Engineer: What surface of the target does the binder cover?

Analyst: Two helical stretches and their neighbouring loops on a K Homology domain-containing protein from Scleractinia, plus a little strand. All structures and binding changes here are computer predictions, with no laboratory measurement behind them.

Engineer: The target sequence is: MEKGSDNGKKSKNGGKTRNTNDDLRRSTQEEACEFLPVAENHIGFIIGKKGSTVKQIQETSGAKISTQSEKGRIGFAIRGNERQRARAKELIHKKLVGSY

The starting antibody Fv is: VH: QVQLQQSDAELVKPGASVKISCKASGYDFDDYSMHWVKQKPEQGLEWIGYINFRNGNTKYNEKFKGKATLTADKSSSTAYMQLNSLTSEDSAVYFCKMTPAGYWGQGTTLTVSS VL: DIVMTQSQKFMSTSLGNRVSVTCKASQNIDGLLAWFQQKPGQSPKTLIYSASYRNSGVPDRFTGSGSGTDFTLTINNVQSEDLAEYFCQQYVSTPYTFGGGTKLEIK

Predicted structure:
Amino acid sequence: MEKGSDNGKKSKNGGKTRNTNDDLRRSTQEEACEFLPVAENHIGFIIGKKGSTVKQIQETSGAKISTQSEKGRIGFAIRGNERQRARAKELIHKKLVGSY
Amino acid sequence: QVQLQQSDAELVKPGASVKISCKASGYDFDDYSMHWVKQKPEQGLEWIGYINFRNGNTKYNEKFKGKATLTADKSSSTAYMQLNSLTSEDSAVYFCKMTPAGYWGQGTTLTVSS
Amino acid sequence: DIVMTQSQKFMSTSLGNRVSVTCKASQNIDGLLAWFQQKPGQSPKTLIYSASYRNSGVPDRFTGSGSGTDFTLTINNVQSEDLAEYFCQQYVSTPYTFGGGTKLEIK
Repeated sequence: MEKGSDNGKKSKNGGKTRNTNDDLRRSTQEEACEFLPVAENHIGFIIGKKGSTVKQIQETSGAKISTQSEKGRIGFAIRGNERQRARAKELIHKKLVGSY
Repeated sequence: QVQLQQSDAELVKPGASVKISCKASGYDFDDYSMHWVKQKPEQGLEWIGYINFRNGNTKYNEKFKGKATLTADKSSSTAYMQLNSLTSEDSAVYFCKMTPAGYWGQGTTLTVSS
Repeated sequence: DIVMTQSQKFMSTSLGNRVSVTCKASQNIDGLLAWFQQKPGQSPKTLIYSASYRNSGVPDRFTGSGSGTDFTLTINNVQSEDLAEYFCQQYVSTPYTFGGGTKLEIK
């Protein structure tokens, strides 16, 4: 489980082998999928005409983005490693507030 | 940048209808939505609904169904809200608000008086 | 409907101080919360989207925080132009309800 912006988080170390740290670092670089809730009326804005906006976000971040509904919420499924997913989320939020 | 210009204040009698306009500065707003918000003196804000400029899709607060009708003219970048069967409870300032980016109109004061 | 509660109707402070305006949702809103500033006689202005993302042109002394049901707008180094009423709004599900507002007065 990851909290906040501090990227210094480490696996537990007491009595663990050297592989524990390597495995944790390897797993944080692995592809995963996150759900980002977004207001229904903002979905089209993030997709853009002919998908142009979401395509640019995917290219810049390296993440793959698709629309998804989950438990009564609508939003985006964001697939990629941890860095790619964080970048994609940042770009989506900046677009919604009119920032680059 | 983007500016939202609402129509002038209205003074009307009970039972009448009114149509308030909100013009966005003349660019392509296809993927934007126009929201409408009611504010009575010394009271909070109430969300009325939205209309999407591209497809005309609307969502309404159930409280305002039958009271408010939202339309848009894409070619003029103008959204409209019609309020029907006016009573004194409809006296308020009405704002349009465009999302994303969060631009607000200047407000239109509606006074319903006999 | 999701009820948004701003428990403090009025707050008073001095120039340069730090103030916090709170907003509580009746259920989880997935961080889909906005903050608005309304000065007397004016329309609202958007300060914050997505709980913590400042709108374009908003000074960085305005910060938003919180998650789940509990959200805070913090104003650092309060300036005279910050005299206003502050509203939160959830936009996770319709109707997109507002909090009741918090009026900030500056001594």

Numbering runs sequentially along each chain. HC and LC mark the binder's heavy and light chains, and unmarked residues are the target's. The starting design is our first baseline.

In round one, HC P100L replaces a CDR-H3 proline resting against H42, F45 and L96. Does it give better affinity than the baseline?

Analyst: No, predicted affinity is poorer. Leucine keeps only H42, the binder shifts, and HC D31 leaves G44 and F45. Proline's compact, rigid ring probably fits this spot better.

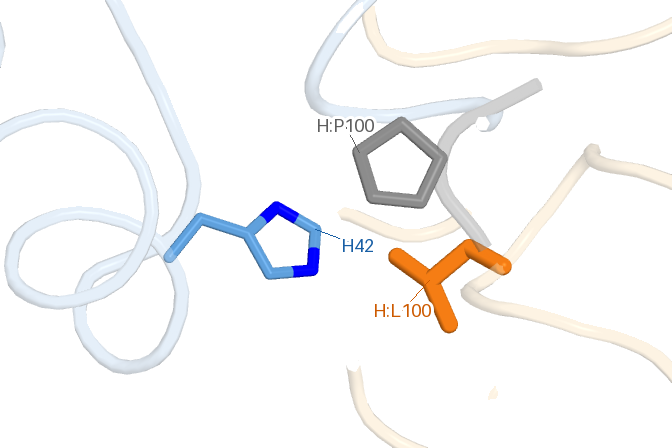
HC P100L beside H42, with the old binder laid onto the new pose; close-ups show old side chains gray, new ones orange and target residues blue. Only one of the repeated predictions is pictured each time, with dashes for its possible hydrogen bonds; only those that persist from model to model count as bonds in the text.

Engineer: HC Y50H + HC P100F changes that proline and a tyrosine lying against N41. Is that bad news for binding?

Analyst: Yes, very bad news in the prediction. HC H50 hydrogen-bonds to N41, but HC F100 touches only H42, and the shifted binder loses its grip on F45. That resembles the leucine result, though either change could contribute.

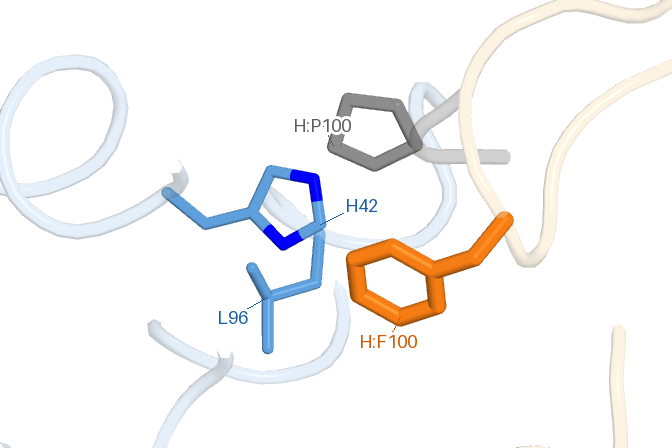
HC P100F near H42 and L96, with the old binder laid onto the new pose.

Engineer: HC A101 makes a backbone hydrogen bond with L96, and LC V92 leans on R73. Does HC A101R + LC V92A hurt binding?

Analyst: No, predicted binding is essentially unchanged, so the baseline stays. HC R101 bonds through its backbone to V97 and G98 instead, while LC A92 only grazes R73. Both positions may be tolerant, or the effects may cancel.

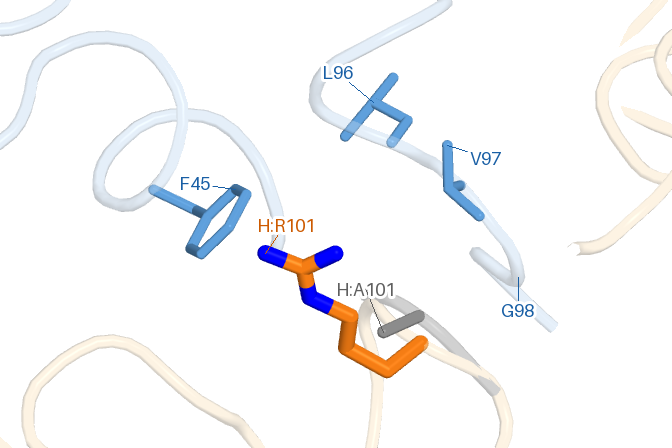
HC A101R with F45, L96, V97 and G98.

Engineer: HC P100R + LC S50A replaces the proline and a serine hydrogen-bonded to H93. Harmful or helpful to the complex?

Analyst: Very harmful, as modelled. No reliable binding arrangement emerges, so there are no contacts to read. A long, charged arginine plausibly suits the proline's largely nonpolar site poorly, but the serine's hydroxyl is gone too.

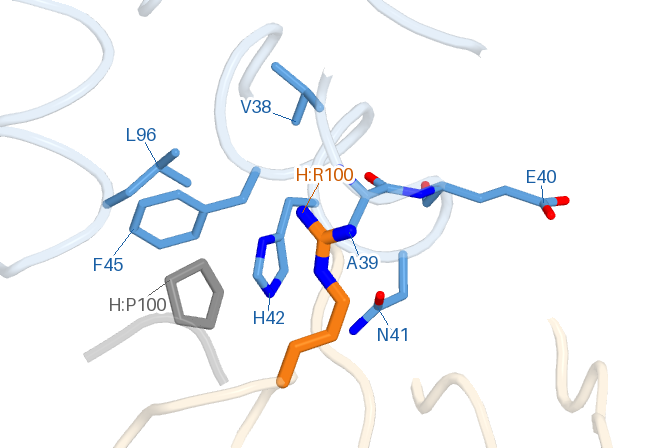
HC P100R near H42, F45 and L96, with the variant laid onto the earlier design's pose.

Engineer: HC T99 hydrogen-bonds to N41 and H42, and LC L32 sits against P37 and V38. Should HC T99P + LC L32A keep, gain or lose binding?

Analyst: It is expected to lose a great deal, and its placement is again uncertain. Proline has no hydrogen-bonding side chain and alanine offers less nonpolar surface, so both sites could suffer.

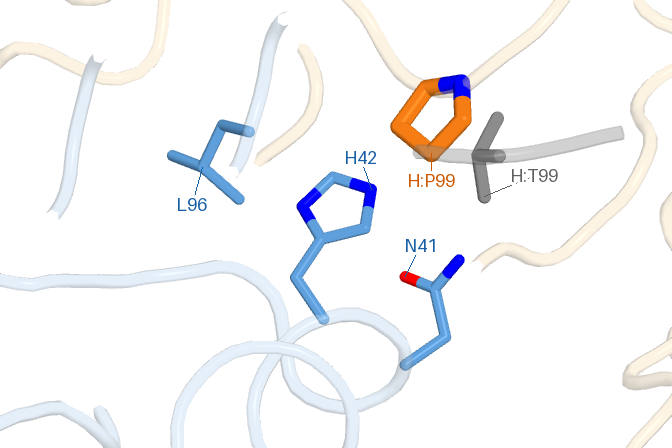
HC T99P with N41, H42 and L96.

Engineer: Characterise HC Y32V + LC Y53S. Those tyrosines contact F45 and H93, respectively.

Analyst: Unfavourable: predicted binding suffers. HC V32 hardly reaches F45, and LC S53 has no stable contact. The hydrogen bonds from HC A101 to L96 and LC S50 to H93 also disappear. The small replacements probably cannot cover the target's rings.

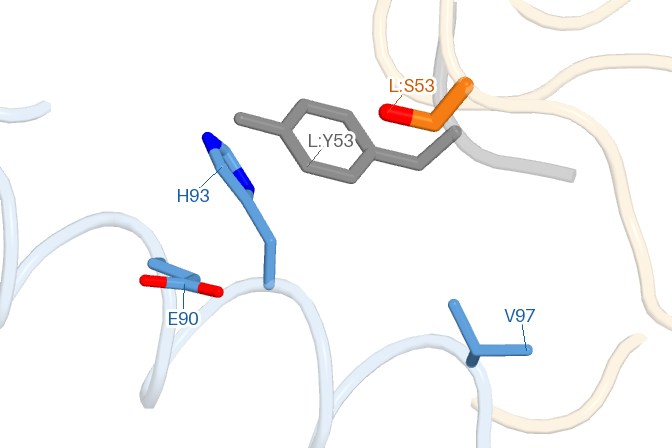
LC Y53S with E90, H93 and V97.

Engineer: HC P100V + LC D30I alters the proline and an aspartate that touches P37 and forms a salt bridge with R73. Does affinity improve?

Analyst: No, computed affinity is poorer. HC V100 retains only H42, as leucine and phenylalanine did. LC I30 touches P37 and R73 but cannot pair with the arginine's charge. Either loss could explain the decline.

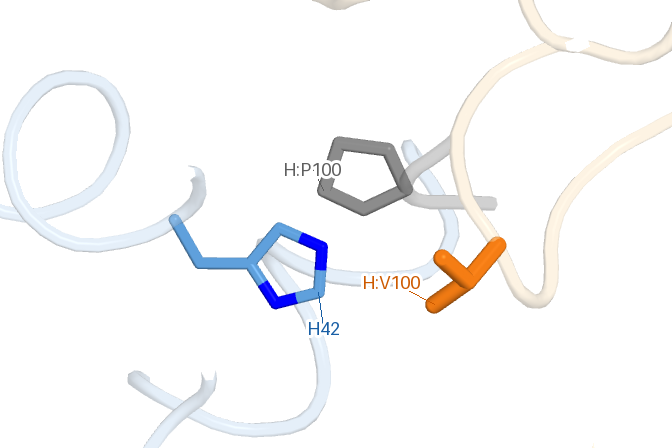
HC P100V beside H42, with the old binder laid onto the new pose.

Engineer: Is LC L32F + LC Y53E bad news? It changes the leucine on P37 and V38 and the tyrosine on H93.

Analyst: Yes, predicted binding falls sharply, with no dependable model of the complex. Phenylalanine may crowd the leucine's site, and glutamate removes an aromatic face, but both explanations are guesses.

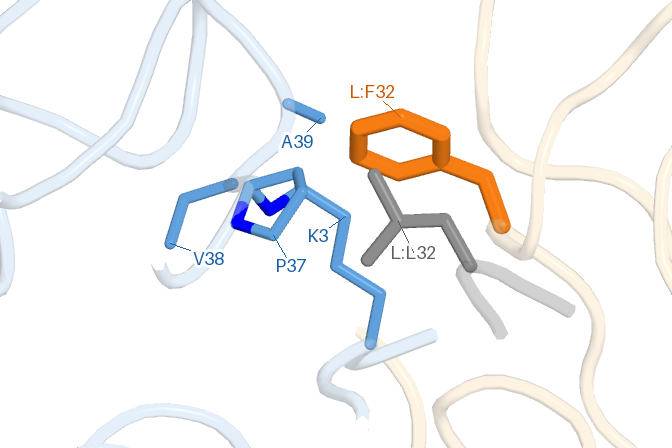
LC L32F with K3, P37, V38 and A39.

Engineer: HC S33 only brushes N41, while LC Y53 lies on H93. Does HC S33N + LC Y53L hurt?

Analyst: Yes, badly, according to the prediction. HC N33 reaches F45 and LC L53 still touches H93, but the binder moves. HC P100 loses F45, and HC T99 loses its bond to N41. The new contact seems to come at the expense of established ones.

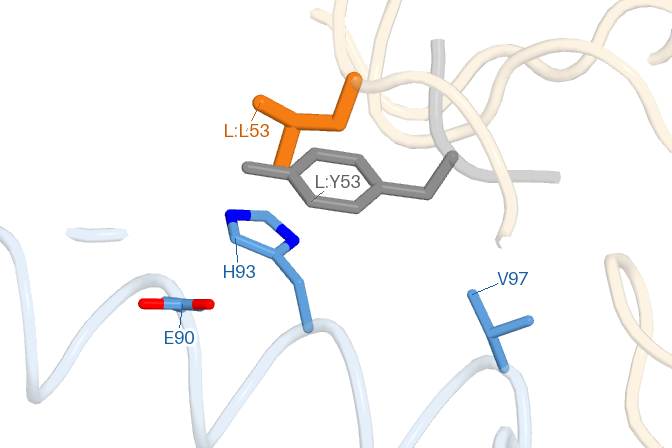
LC Y53L with E90, H93 and V97.

Engineer: LC D30G + LC N55A replaces the aspartate paired with R73 and an asparagine that grazes V97. Harmful or helpful?

Analyst: Strongly harmful in the model. LC G30 holds neither P37 nor R73, while LC A55 remains marginal at V97. The missing salt bridge and packing are the likelier cause, although neither change appears alone.

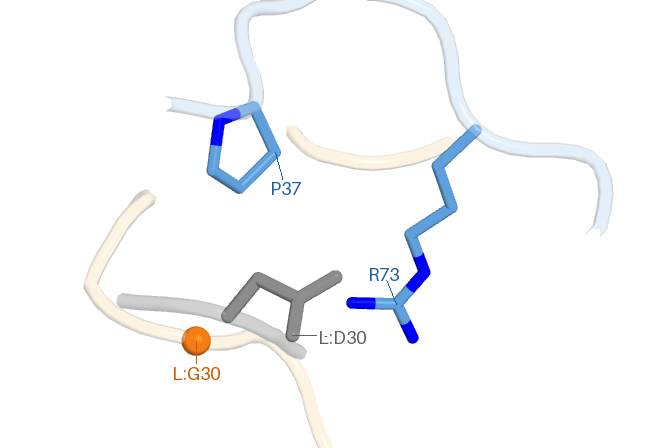
LC D30G with P37 and R73.

Engineer: HC Y50W + LC Y53T changes the tyrosines against N41 and H93. Is binding kept, gained or lost?

Analyst: The prediction is a loss. HC W50 covers E40 as well as N41, but LC T53 makes no lasting contact. The same bonds to L96 and H93 vanish as in the round with LC Y53S, suggesting that the tyrosine supports its neighbours.

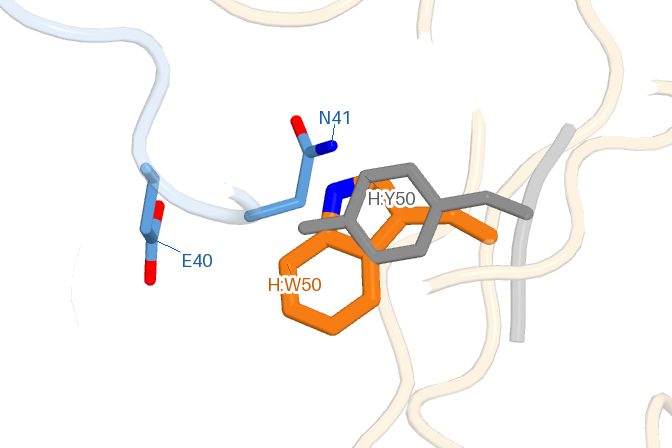
HC Y50W with E40 and N41.

Engineer: Characterise LC L32V + LC Y53F, again at the leucine on P37 and V38 and the tyrosine on H93.

Analyst: Very unfavourable for computed binding. LC F53 keeps H93, but LC V32 loses V38, and the binder shifts, pulling HC D31 off G44 and F45. Leucine's reach, tyrosine's hydroxyl or both may help position the binder.

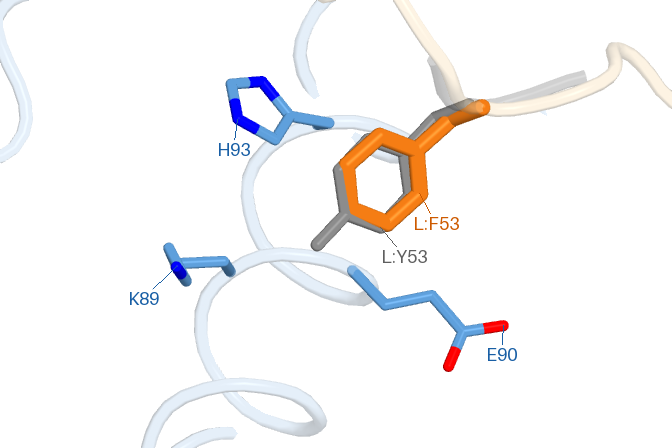
LC Y53F near K89, E90 and H93, with the old binder laid onto the new pose.

Engineer: HC D31F replaces a CDR-H1 aspartate lying against G44 and F45. Does it give better affinity?

Analyst: Yes, predicted affinity is better, and this becomes the baseline. Phenylalanine keeps both contacts and extends to G48 and K49. Glycines leave the backbone exposed, so a flat ring can probably settle closely there. That apparently outweighs the loss of the salt bridge between HC D30 and K49.

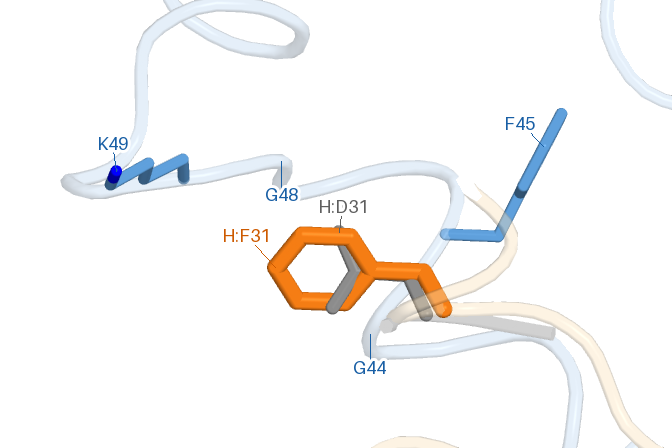
HC D31F with G44, F45, G48 and K49.

Engineer: LC Y96L replaces a CDR-L3 tyrosine hydrogen-bonded to N41. Is that bad news?

Analyst: Yes, the predicted loss is large. Leucine finds no consistent contact, the binder shifts, and HC T99 lets go of H42. This single change suggests that the tyrosine helps organise the polar centre of the interface.

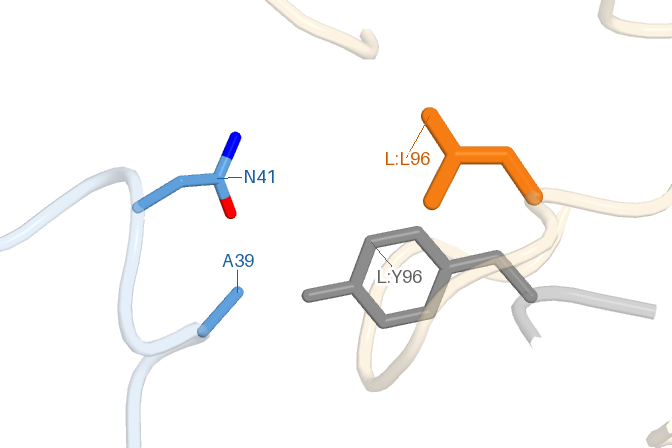
LC Y96L with A39 and N41.

Engineer: Does LC Y53I + LC N55E hurt? The old residues rest on H93 and skim V97, respectively.

Analyst: Yes, it severely hurts modelled binding. LC I53 still touches H93 and LC E55 scarcely meets V97, but the bonds from HC A101 to L96 and LC S50 to H93 break again. Merely touching H93 seems insufficient, and a charge beside nonpolar V97 may add a cost.

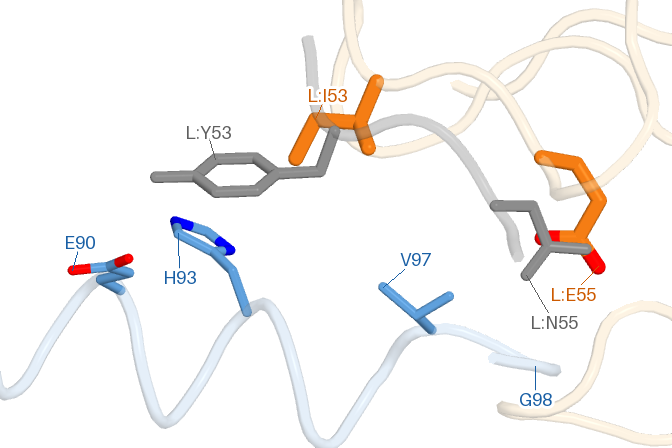
LC Y53I + LC N55E with E90, H93, V97 and G98.

Engineer: In this baseline, HC A101 has its backbone bond with L96, and LC Y91 only just touches A39. Is HC A101V + LC Y91N harmful or helpful?

Analyst: Helpful, by prediction, and both changes enter the baseline. HC V101 preserves the bond and adds contact with V97 and G98, while LC N91 settles against A39. Each may fit its space better, but the credit cannot be divided.

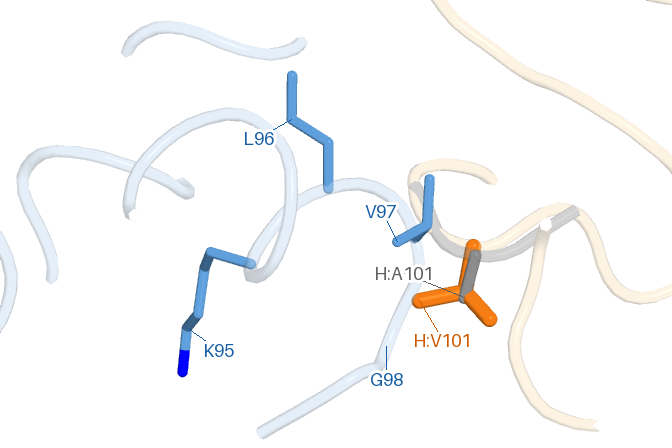
HC A101V with K95, L96, V97 and G98.

Engineer: HC T99E + LC N55I changes the threonine bonded to N41 and H42 and the asparagine at the edge of V97. Keep, gain or lose?

Analyst: It is expected to gain binding, and the pair carries forward. HC E99 maintains hydrogen bonds to both partners, which proline's side chain could not offer. LC I55 makes the nonpolar contact with V97 that alanine and glutamate largely missed. Either or both could drive the gain.

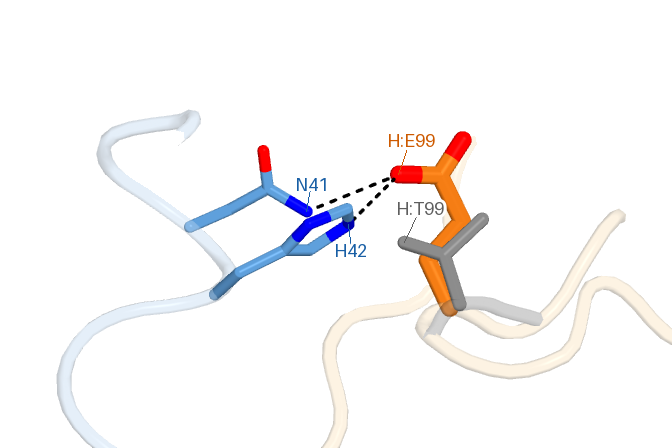
HC T99E with N41 and H42.

Engineer: Characterise HC Y50F + LC S56E. The tyrosine lies on N41, and the serine now touches G98 and shares a backbone hydrogen bond with V97.

Analyst: Neutral: predicted binding is about the same, so the baseline stands. HC F50 still covers N41, suggesting the hydroxyl is dispensable. LC E56 keeps the serine's contacts and adds a hydrogen bond to S99, without evident benefit to the pair.

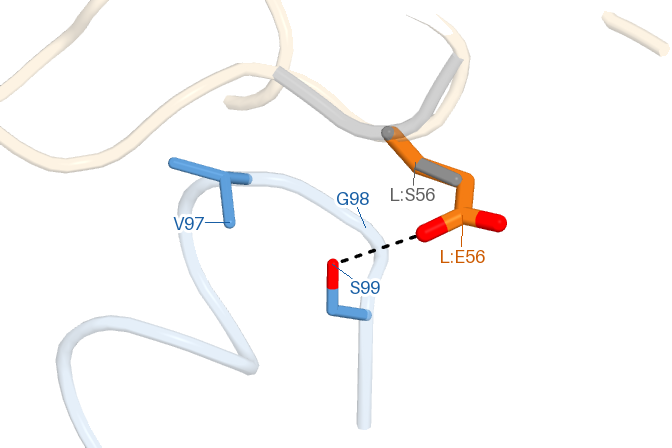
LC S56E with V97, G98 and S99.

Engineer: Which design is best overall?

Analyst: The one carrying HC D31F + HC T99E + HC A101V + LC N55I + LC Y91N. It is predicted to bind far better than the start, with a confidently modelled interface. Its sequence is: VH: QVQLQQSDAELVKPGASVKISCKASGYDFDFYSMHWVKQKPEQGLEWIGYINFRNGNTKYNEKFKGKATLTADKSSSTAYMQLNSLTSEDSAVYFCKMEPVGYWGQGTTLTVSS VL: DIVMTQSQKFMSTSLGNRVSVTCKASQNIDGLLAWFQQKPGQSPKTLIYSASYRISGVPDRFTGSGSGTDFTLTINNVQSEDLAEYFCQQNVSTPYTFGGGTKLEIK

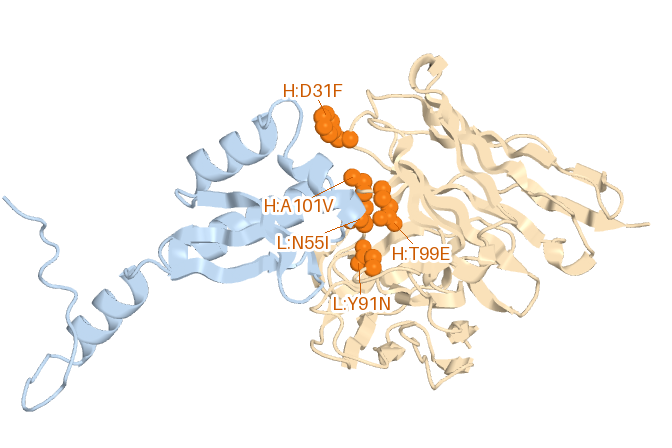
The whole final complex, with the target pale blue, the binder pale orange and side chains that differ from the start as orange spheres.

Engineer: What does this target want from a binder?

Analyst: The predictions favour a polar centre with close packing around it. N41 takes hydrogen bonds from HC S33, HC H35 and HC E99, which also bonds to H42, and an aromatic ring at HC position 50 covers it. Keep LC Y96 too: its N41 bond is not evident in the final model, but replacing it with leucine is costly.

Around that centre, they favour compact HC P100 against H42, F45 and L96, aromatic HC F31 and HC Y32 at F45, and branched nonpolar HC V101 and LC I55 at V97. LC Y53 supplies both a ring and a hydrogen bond for H93. LC L32 suits P37 and V38, and small LC N91 fits A39. Acidic LC D30 pairs with R73, and basic HC K59 with E40.

Avoid replacing HC P100, LC Y53, LC L32 or LC D30. Every variant that does so has weaker predicted binding, although for those three LC positions the evidence comes only from paired changes. Above all, the predictions favour added contacts that leave the binder seated where it is.